# Tuning a minibinder against an HscB homolog

The target is a homolog of the co-chaperone HscB from unclassified Acidobacteriota. The site is a largely helical stretch, where a hydrophobic patch lies between a polar loop and a run of acidic side chains.

Target sequence: MSNNSGYFELFGLPRKLWIEMGALEQKFLQLSWKFHPDNFVNASEHERELSLQRSSELNDAYRVLRDPVARVEYLLGIEGARKEGEHKQQAPPELLEEVFELNESLDELREAKASGGDLAALKARLESAEKNFQQKLDEVDEQLQAAARKWDTALQGNAAMRKKIMAKLNDLLNRRSYIRNLVTNVQKELV

Starting minibinder, 94 residues: SREQLVPVRRVFVRFVRELMEAPEKVDALFARFAVDFRAEVRKQVGGHPRFGEIAAETERELAGLKELLKQGPSSDELMQYDLGGFRPVRRLLA

Modelled complex:
């Protein structure tokens, strides 16, 4: 971040979690041409260094703001509600039995692979579990979108409401990450 | 069989859930869990010819869990301990 600028300010956007992607892309292209290093080939070394810095910063900002999940993570970071890498993975309490059963099924599959046993029934069970967790992930993503809309509506609201919404967004990001990792692990074992 | 251990596993899952709700009570929750866990193992497999080995391994795994708890583990770390830490007990019953 340079000069009190954030990624939202760089694009002239309010700190909202809904962004029209066509408009974001057009602004990115416009700024990319404006800051393109080829326009500064004959500029001073200082001006060339600034153009490279701006171009790199623009690419970083676009990468983050175009991704709805990364956008939420970034917003919570600049609002002081989330630090990158600070959270440990927590199995959601309501999922503990299902997670235990999934982990046992994965262990059984690994043992059967190592012993040359029959994998068909185990794989079918894991595919069904994968589908179930994918549905839960979709539900979390829907809740994340709903909470993001509440953030945008409450942007001019009181601090207590904004803090409550940020806590919900943070919780949903943690749940999303946990469930996504479970799905990824199942997919990896099924190949 | 692995089905005999479902009730034993549920005692552990209950402990994890209770610890998540009240982590400051870890010593009291573990003490009660250890009593309940031992009792459930005996209930399910106390007549097993190798119960002496099962009980000894149960004590080793409870001691390992007690040491892990000093580190303030997440619920995910506790669930991973169950897969690795109690696996020897499950294999003795297989």
């Amino acid at each position: 971040m340079s000069n009190n600028s954030g990624y939202f300010e760089l694009f002239g956007l309010p700190r909202k979690l809904w962004i029209e992607m066509g408009a974001l892309e057009q602004k990115f292209l416009q700024l990319s041409w404006k800051f393109h290093p080829d326009n500064f080939v004959n500029a001073s070394e200082h001006e060339r260094e600034l153009s490279l810095q701006r171009s790199s910063e623009l690419n970083d900002a676009y990468r983050v703001l175009r991704d709805p999940v990364a956008r939420v993570e970034y917003l919570l970071g600049i609002e002081g509600a989330r630090k990158e890498g600070e959270h440990k993975q927590q199995a959601p309490p309501e999922l503990l039995e299902e997670v235990f059963e999934l982990n046992e099924s994965l262990d059984e599959l690994r043992e059967a692979k190592a012993s040359g046993g029959d994998l068909a029934a185990l794989k079918a069970r894991l595919e069904s579990a994968e589908k179930n967790f994918q549905q839960k992930l979709d539900e979390v993503d829907e809740q994340l979108q709903a909470a993001a809309r509440k953030w945008d509506t409450a942007l001019q609201g009181n601090a207590a409401m904004r803090k409550k919404i940020m806590a919900k967004l943070n919780d949903l990001l943690n749940r999303r990450s946990y469930i996504r990792n479970l799905v990824t692990n199942v997919q990896k074992e099924l190949v | 069989s692995r089905e005999q251990l479902v009730p034993v596993r549920r005692v552990f899952v209950r402990f994890v859930r209770e610890l998540m709700e009240a982590p400051e009570k870890v010593d009291a929750l573990f003490a009660r869990f250890a009593v309940d866990f031992r009792a459930e193992v005996r209930k399910q497999v106390g007549g097993h010819p190798r119960f002496g080995e099962i009980a000894a391994e149960t004590e080793r795994e409870l001691a390992g869990l007690k040491e892990l708890l000093k580190q303030g583990p997440s619920s995910d770390e506790l669930m991973q301990y169950d897969l690795g830490g109690f696996r020897p007990v499950r294999r003795l019953l297989a």

Every structure and every effect on binding described here comes from computation rather than experiment.

At the start, binder Val13, Val16 and Met20 in helix 1 and Met79 in helix 4 cover the patch formed by target Pro93, Leu96 and Phe100. Binder Arg2, Arg9, Arg87 and Arg91 pair with target Glu108, Glu104, Asp107 and Glu111, respectively, while binder Ser74 and Ser75 hydrogen-bond to the target's loop. All swaps are made in the binder, each time on the best design so far, the template.

## Mutant 1

With arginine 10 to lysine and leucine 83 to phenylalanine in place, the binder is predicted to bind about as well as before. Lys10 leans on target Glu97, which the arginine only grazes, while Phe83 gives up the leucine's contact with target Asn103. These small changes may cancel, and neither swap is kept.

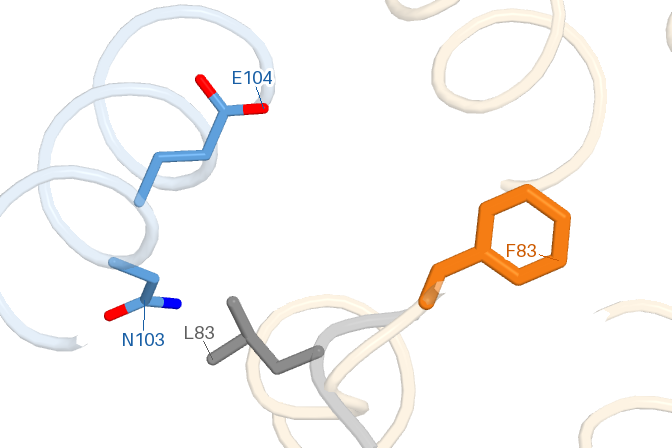
Leucine 83 to phenylalanine, with the old side chain gray, the new one orange, and target Asn103 and Glu104 blue. These views use one predicted model apiece and draw its polar contacts as dashes; a bond that most other predictions lack is treated as absent in the text.

## Mutant 2

Methionine 20 to tyrosine with serine 74 to threonine gives predicted binding on par with the template. Both positions retain their contacts and also reach target Gln90. Extra packing on this polar residue seems to add little, so the template stands.

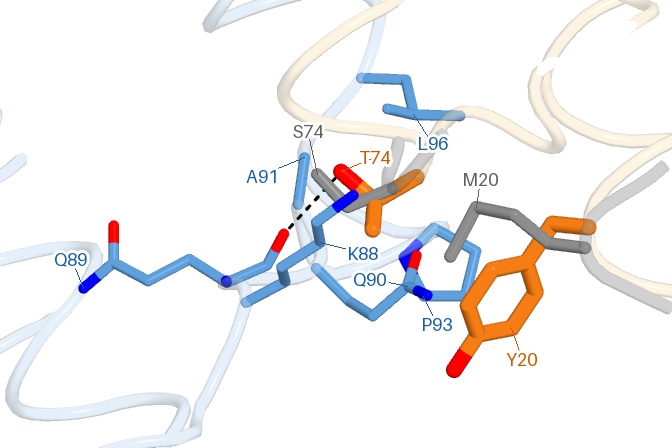
Serine 74 to threonine and methionine 20 to tyrosine, with target Lys88, Gln89, Gln90 and Pro93.

## Mutant 3

Swapping valine 13 to tyrosine and leucine 83 to valine leaves the predicted hold far looser. The mutant cannot be placed reliably. In the template, Leu83 meets target Asn103 and Val13 nestles among target Leu96, Glu97 and Phe100. A tyrosine may be too bulky there, though neither swap is tested alone.

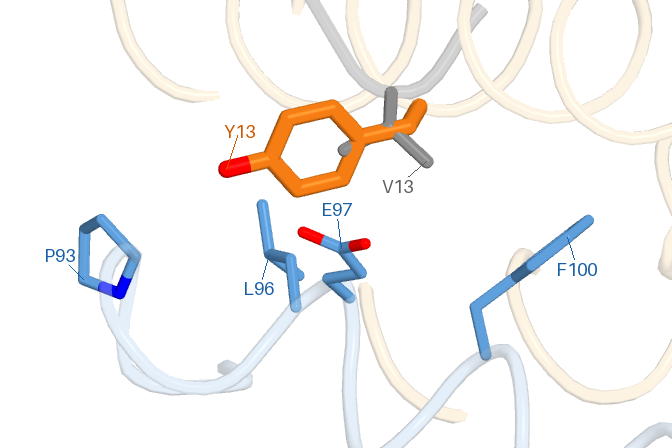
Valine 13 to tyrosine, with target Leu96, Glu97 and Phe100.

## Mutant 4

With arginine 9 to alanine and arginine 17 to tryptophan, the binder is expected to bind much worse. Its position is uncertain, but alanine cannot replace Arg9's salt bridge to target Glu104. Tryptophan may also crowd target Pro93, Leu96 and Glu97, which Arg17 only brushes.

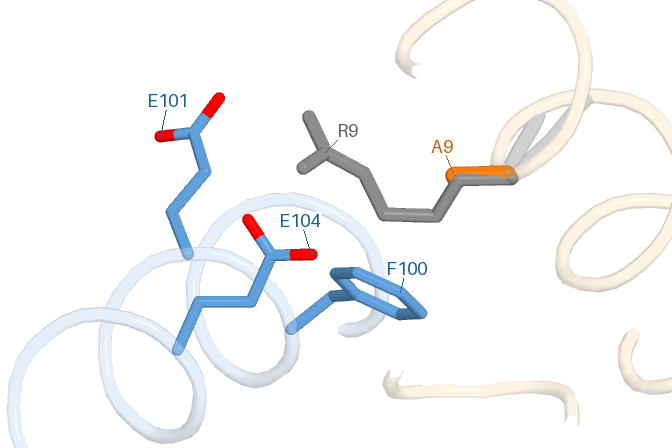
Arginine 9 to alanine, laid onto the template's pose, with target Phe100 and Glu104.

## Mutant 5

Arginine 9 to methionine with aspartate 76 to glutamine is modelled as looser than the template. The pair removes the charge facing target Glu104 and lengthens the helix 4 side chain that hydrogen-bonds to target Tyr178. Either could matter, and there is no dependable structure to decide.

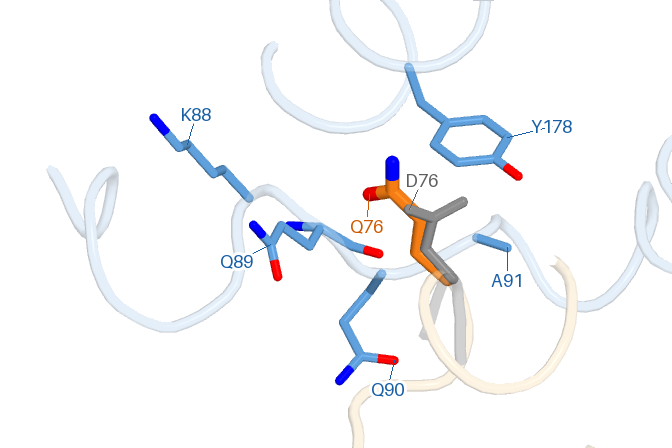
Aspartate 76 to glutamine, with target Gln89, Gln90 and Tyr178.

## Mutant 6

Changing valine 16 to tyrosine and arginine 17 to isoleucine greatly weakens the computed hold. No clear binding mode emerges. The template's compact Val16 rests on target Leu96, so a large ring there, beside a branched residue replacing flexible Arg17, may keep helix 1 from seating.

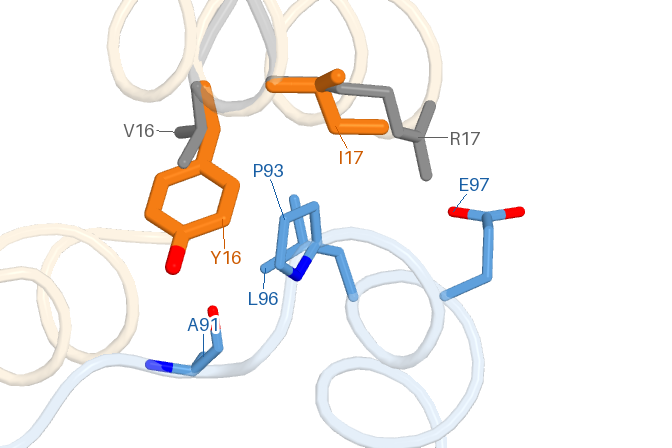
Arginine 17 to isoleucine and valine 16 to tyrosine, laid onto the template's pose, with target Pro93 and Leu96.

## Mutant 7

With arginine 17 to methionine and arginine 91 to tryptophan, predicted binding is far worse. The complex is poorly defined. Two positive charges disappear opposite an acidic surface, including the partner of target Glu111, which plausibly weakens the attraction.

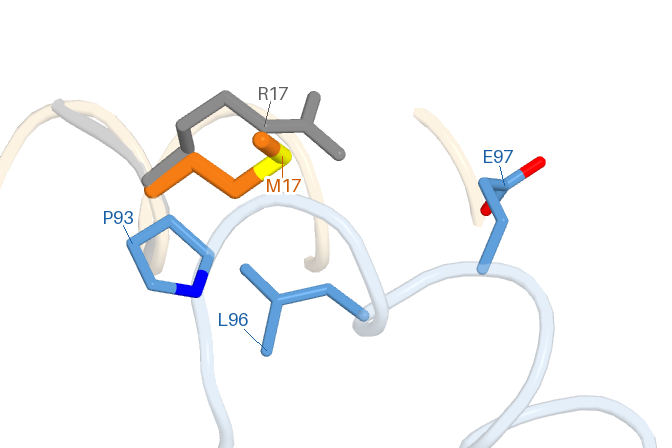
Arginine 17 to methionine, laid onto the template's pose, with target Pro93, Leu96 and Glu97.

## Mutant 8

Phenylalanine 33 to tyrosine with glutamate 61 to glutamine is predicted to bind more tightly than the template. These positions, in helices 2 and 3, make no lasting target contact before or after. Elsewhere, binder Arg9 gains a salt bridge to target Glu97, and binder Arg17 and Met20 settle onto target Leu96. A subtle shift of helix 1, or the removal of a negative charge, might be responsible. Both swaps enter the template.

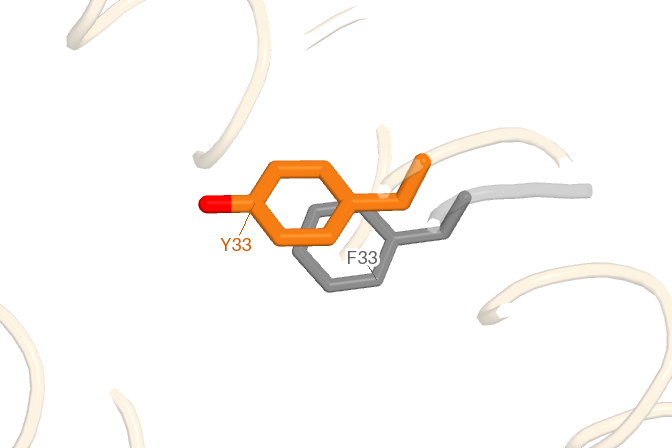
Phenylalanine 33 to tyrosine, with no target residue near enough to draw.

## Mutant 9

Swapping arginine 9 to methionine and arginine 10 to lysine leaves the predicted hold about as it was. Salt bridges to target Glu97 and Glu104 go, but both new side chains lie against Glu97, and Met9 still covers target Phe100. Packing by a long, flexible chain may therefore be much of position 9's job. The template is unchanged.

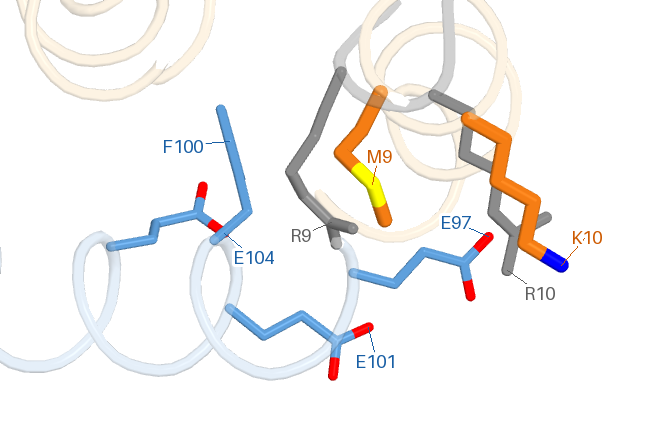
Arginine 9 to methionine and arginine 10 to lysine, with target Glu97, Phe100 and Glu104.

## Mutant 10

With arginine 9 to phenylalanine and methionine 20 to glutamate, the binder is expected to bind far more weakly. Lacking a trustworthy structure, we can only infer why. The rigid ring cannot make Arg9's salt bridges, and glutamate puts a charge where Met20 covers hydrophobic target Pro93 and Leu96.

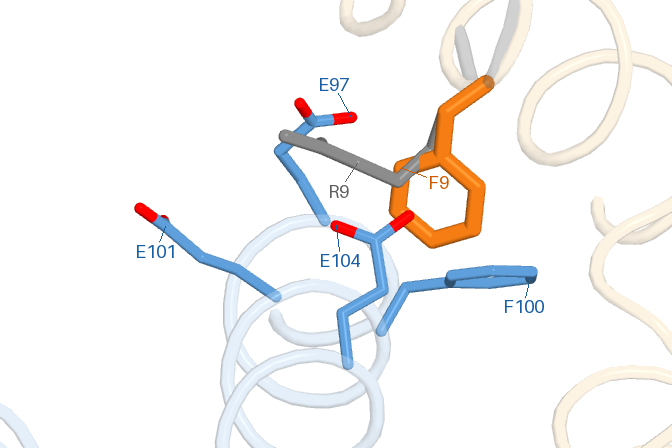
Arginine 9 to phenylalanine, laid onto the template's pose, with target Glu97, Phe100 and Glu104.

## Mutant 11

Arginine 17 to asparagine with arginine 91 to glutamine is modelled as much looser than the template. Asn17 touches target Pro93 but loses the arginine's hydrogen bond to that backbone and its packing on target Leu96. Gln91 merely skims target Glu111, formerly a salt-bridge partner. Binder Met20 also leaves the hydrophobic patch, suggesting that the effects of these shorter, neutral side chains spread.

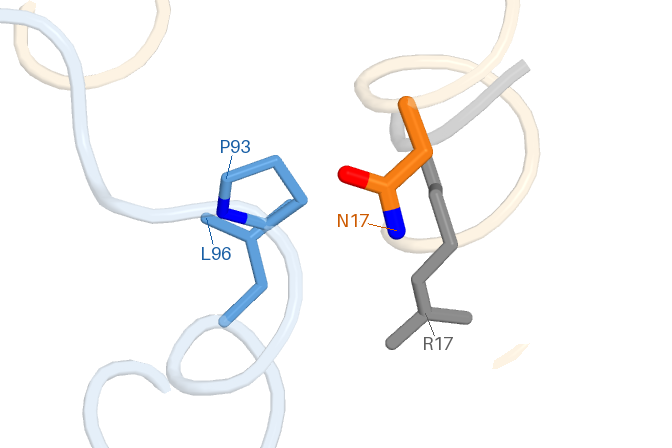
Arginine 17 to asparagine, with target Pro93 and Leu96.

## Mutant 12

Changing arginine 9 to valine and methionine 20 to tyrosine leaves the computed hold far looser. The mutant has no convincing placement. Tyr20 is tolerated in mutant 2, albeit in another background, so suspicion falls on valine, which lacks Arg9's reach toward target Phe100 and its charge for Glu97 and Glu104.

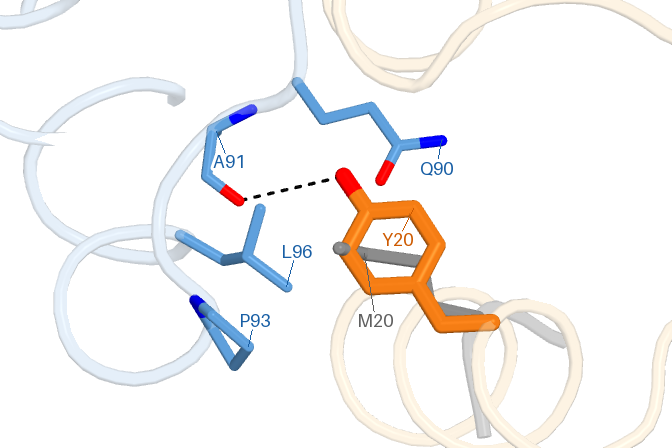
Methionine 20 to tyrosine, with target Gln90, Pro93 and Leu96.

## Mutant 13

With arginine 9 to proline and arginine 90 to histidine, predicted binding falls sharply. Pro9 still touches target Phe100 but makes no salt bridges, and His90 drops the bridge to target Asp107. Binder Phe12 and Val13 also come off target Phe100, as might happen if proline distorts helix 1.

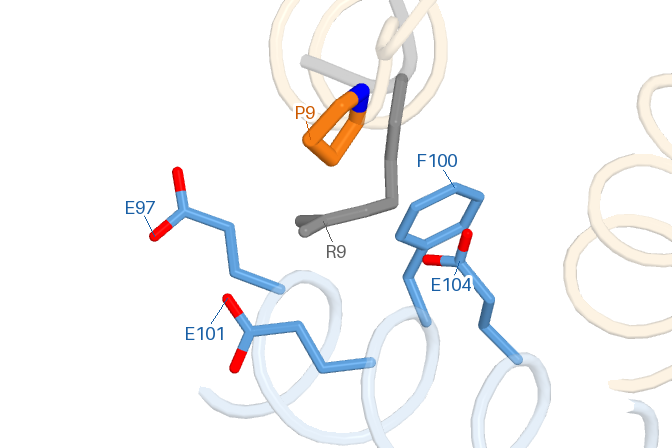
Arginine 9 to proline, with target Glu97, Phe100 and Glu104.

## Mutant 14

Serine 75 to leucine with leucine 83 to histidine is predicted to be looser than the template. Leu75 rests on target Gln90 and Ala91 without the serine's hydrogen bonds, and neighboring binder Asp76 loses its bond to target Tyr178. His83 lets go of target Asn103 and Glu104, so helix 4 appears to suffer in two places.

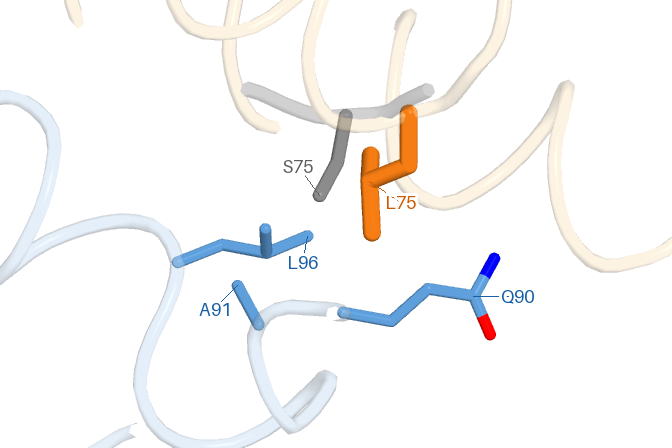
Serine 75 to leucine, with target Gln90, Ala91 and Leu96.

## Mutant 15

Swapping valine 45 to leucine and aspartate 82 to glutamine tightens the predicted hold. Position 45, in helix 2, stays out of the interface. Gln82 lies against target Phe100 as the aspartate does, and a neutral amide probably better suits a ring flanked by acids, though Leu45 may contribute. Binder Phe86 also reaches that ring as Val13 leaves it, and binder Arg9 adds a bridge to target Glu101. Both swaps carry forward.

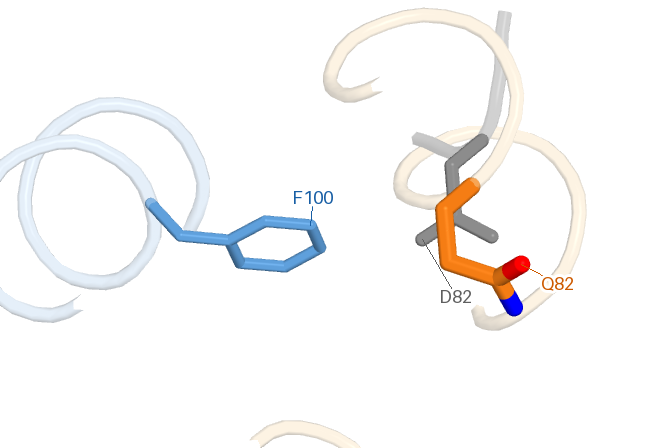
Aspartate 82 to glutamine, with target Phe100.

## Mutant 16

With glutamate 57 to alanine and glycine 72 to asparagine, the binder is expected to bind better. Neither position, in helix 3 and a loop respectively, engages the target before or after. Binder Val13 returns to target Phe100, while the new Phe86 and Arg9 contacts of mutant 15 lapse. The contacts do not explain the gain. Both swaps join the template.

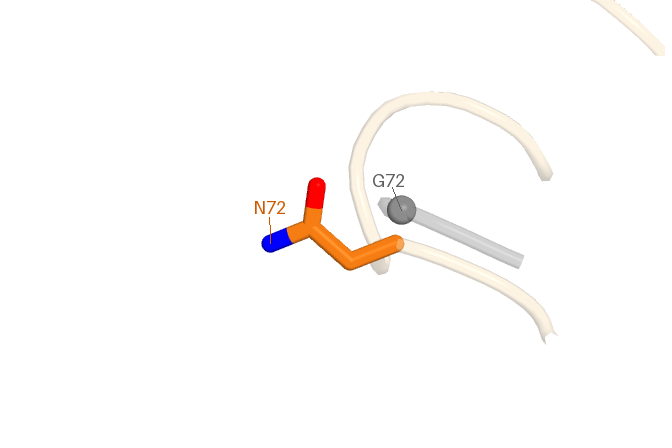
Glycine 72 to asparagine, with no target residue near enough to draw.

## Mutant 17

Arginine 9 to tyrosine with serine 75 to tyrosine is modelled as looser than the template. Tyr9 lies on target Phe100 and Glu104 without salt bridges, and Tyr75 touches target Gln90 without the serine's hydrogen bonds. Binder Ser74 and Asp76 also release target Gln89, suggesting that the bulk pushes the loop away.

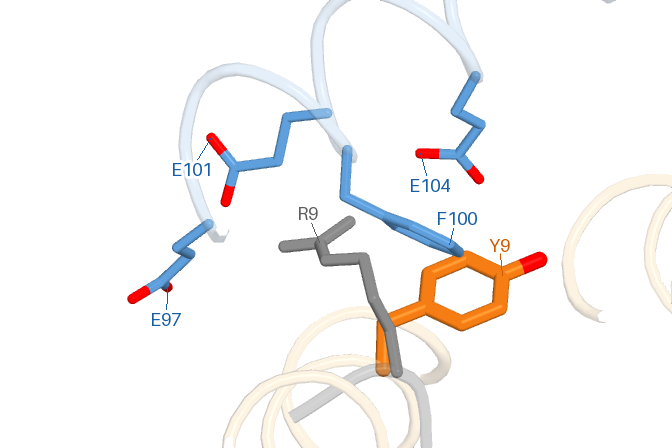
Arginine 9 to tyrosine, with target Glu97, Phe100 and Glu104.

## Mutant 18

Changing arginine 17 to lysine and serine 75 to asparagine leaves the computed hold much as it was. Lys17 loses the bond to the backbone of target Pro93 but keeps its charge and its contact with target Leu96. Asn75 still hydrogen-bonds to target Gln90 and Ala91, though not Gln89. The essential chemistry seems preserved, but neither swap is kept.

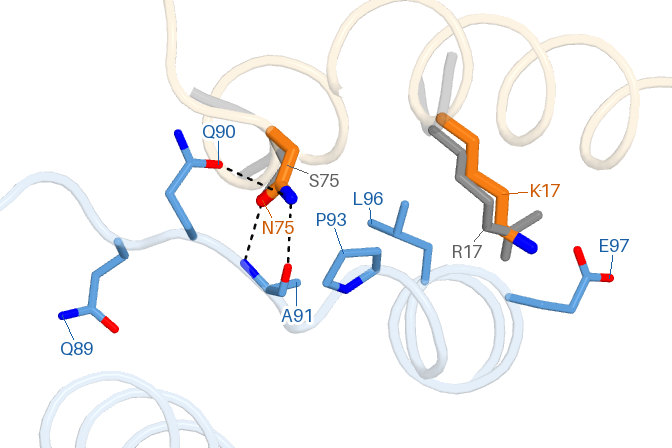
Serine 75 to asparagine and arginine 17 to lysine, with target Gln90, Ala91, Pro93 and Leu96.

## What this target wants

The best design is mutant 16, predicted to bind far better than the start, with a confidently modelled interface. It carries Tyr33, Leu45, Ala57, Gln61, Asn72 and Gln82, of which only Gln82 steadily touches the target.

Final sequence: SREQLVPVRRVFVRFVRELMEAPEKVDALFARYAVDFRAEVRKQLGGHPRFGEIAAATERQLAGLKELLKQNPSSDELMQYQLGGFRPVRRLLA

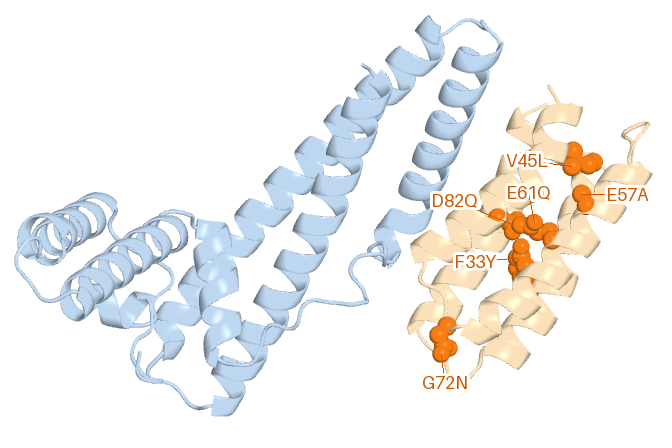
The final complex, with the target pale blue, the binder pale orange and side chains changed from the start as orange spheres.

The predictions favor covering target Pro93, Leu96 and Phe100 with compact valines at binder positions 13 and 16, supported by Phe12, Met20, Met79, Gln82 and Leu83. Binder position 9 does best with a long, flexible chain, arginine or methionine, and position 17 with a long, positive one. At the target's loop, they favor a small hydrogen-bonding residue at binder position 75, serine or asparagine, with binder Asp76 reaching target Tyr178.

The target's acids are matched by binder arginines at 2, 9, 10, 87, 90 and 91. Every retained pair also removes a binder acid, which suggests a preference for less negative charge. Since all swaps come in pairs, individual blame is tentative, but the predictions disfavor large rings at 13 and 16, short or rigid residues at 9, an acid at 20, bulk at 75, and loss of positive charge at 17, 90 or 91.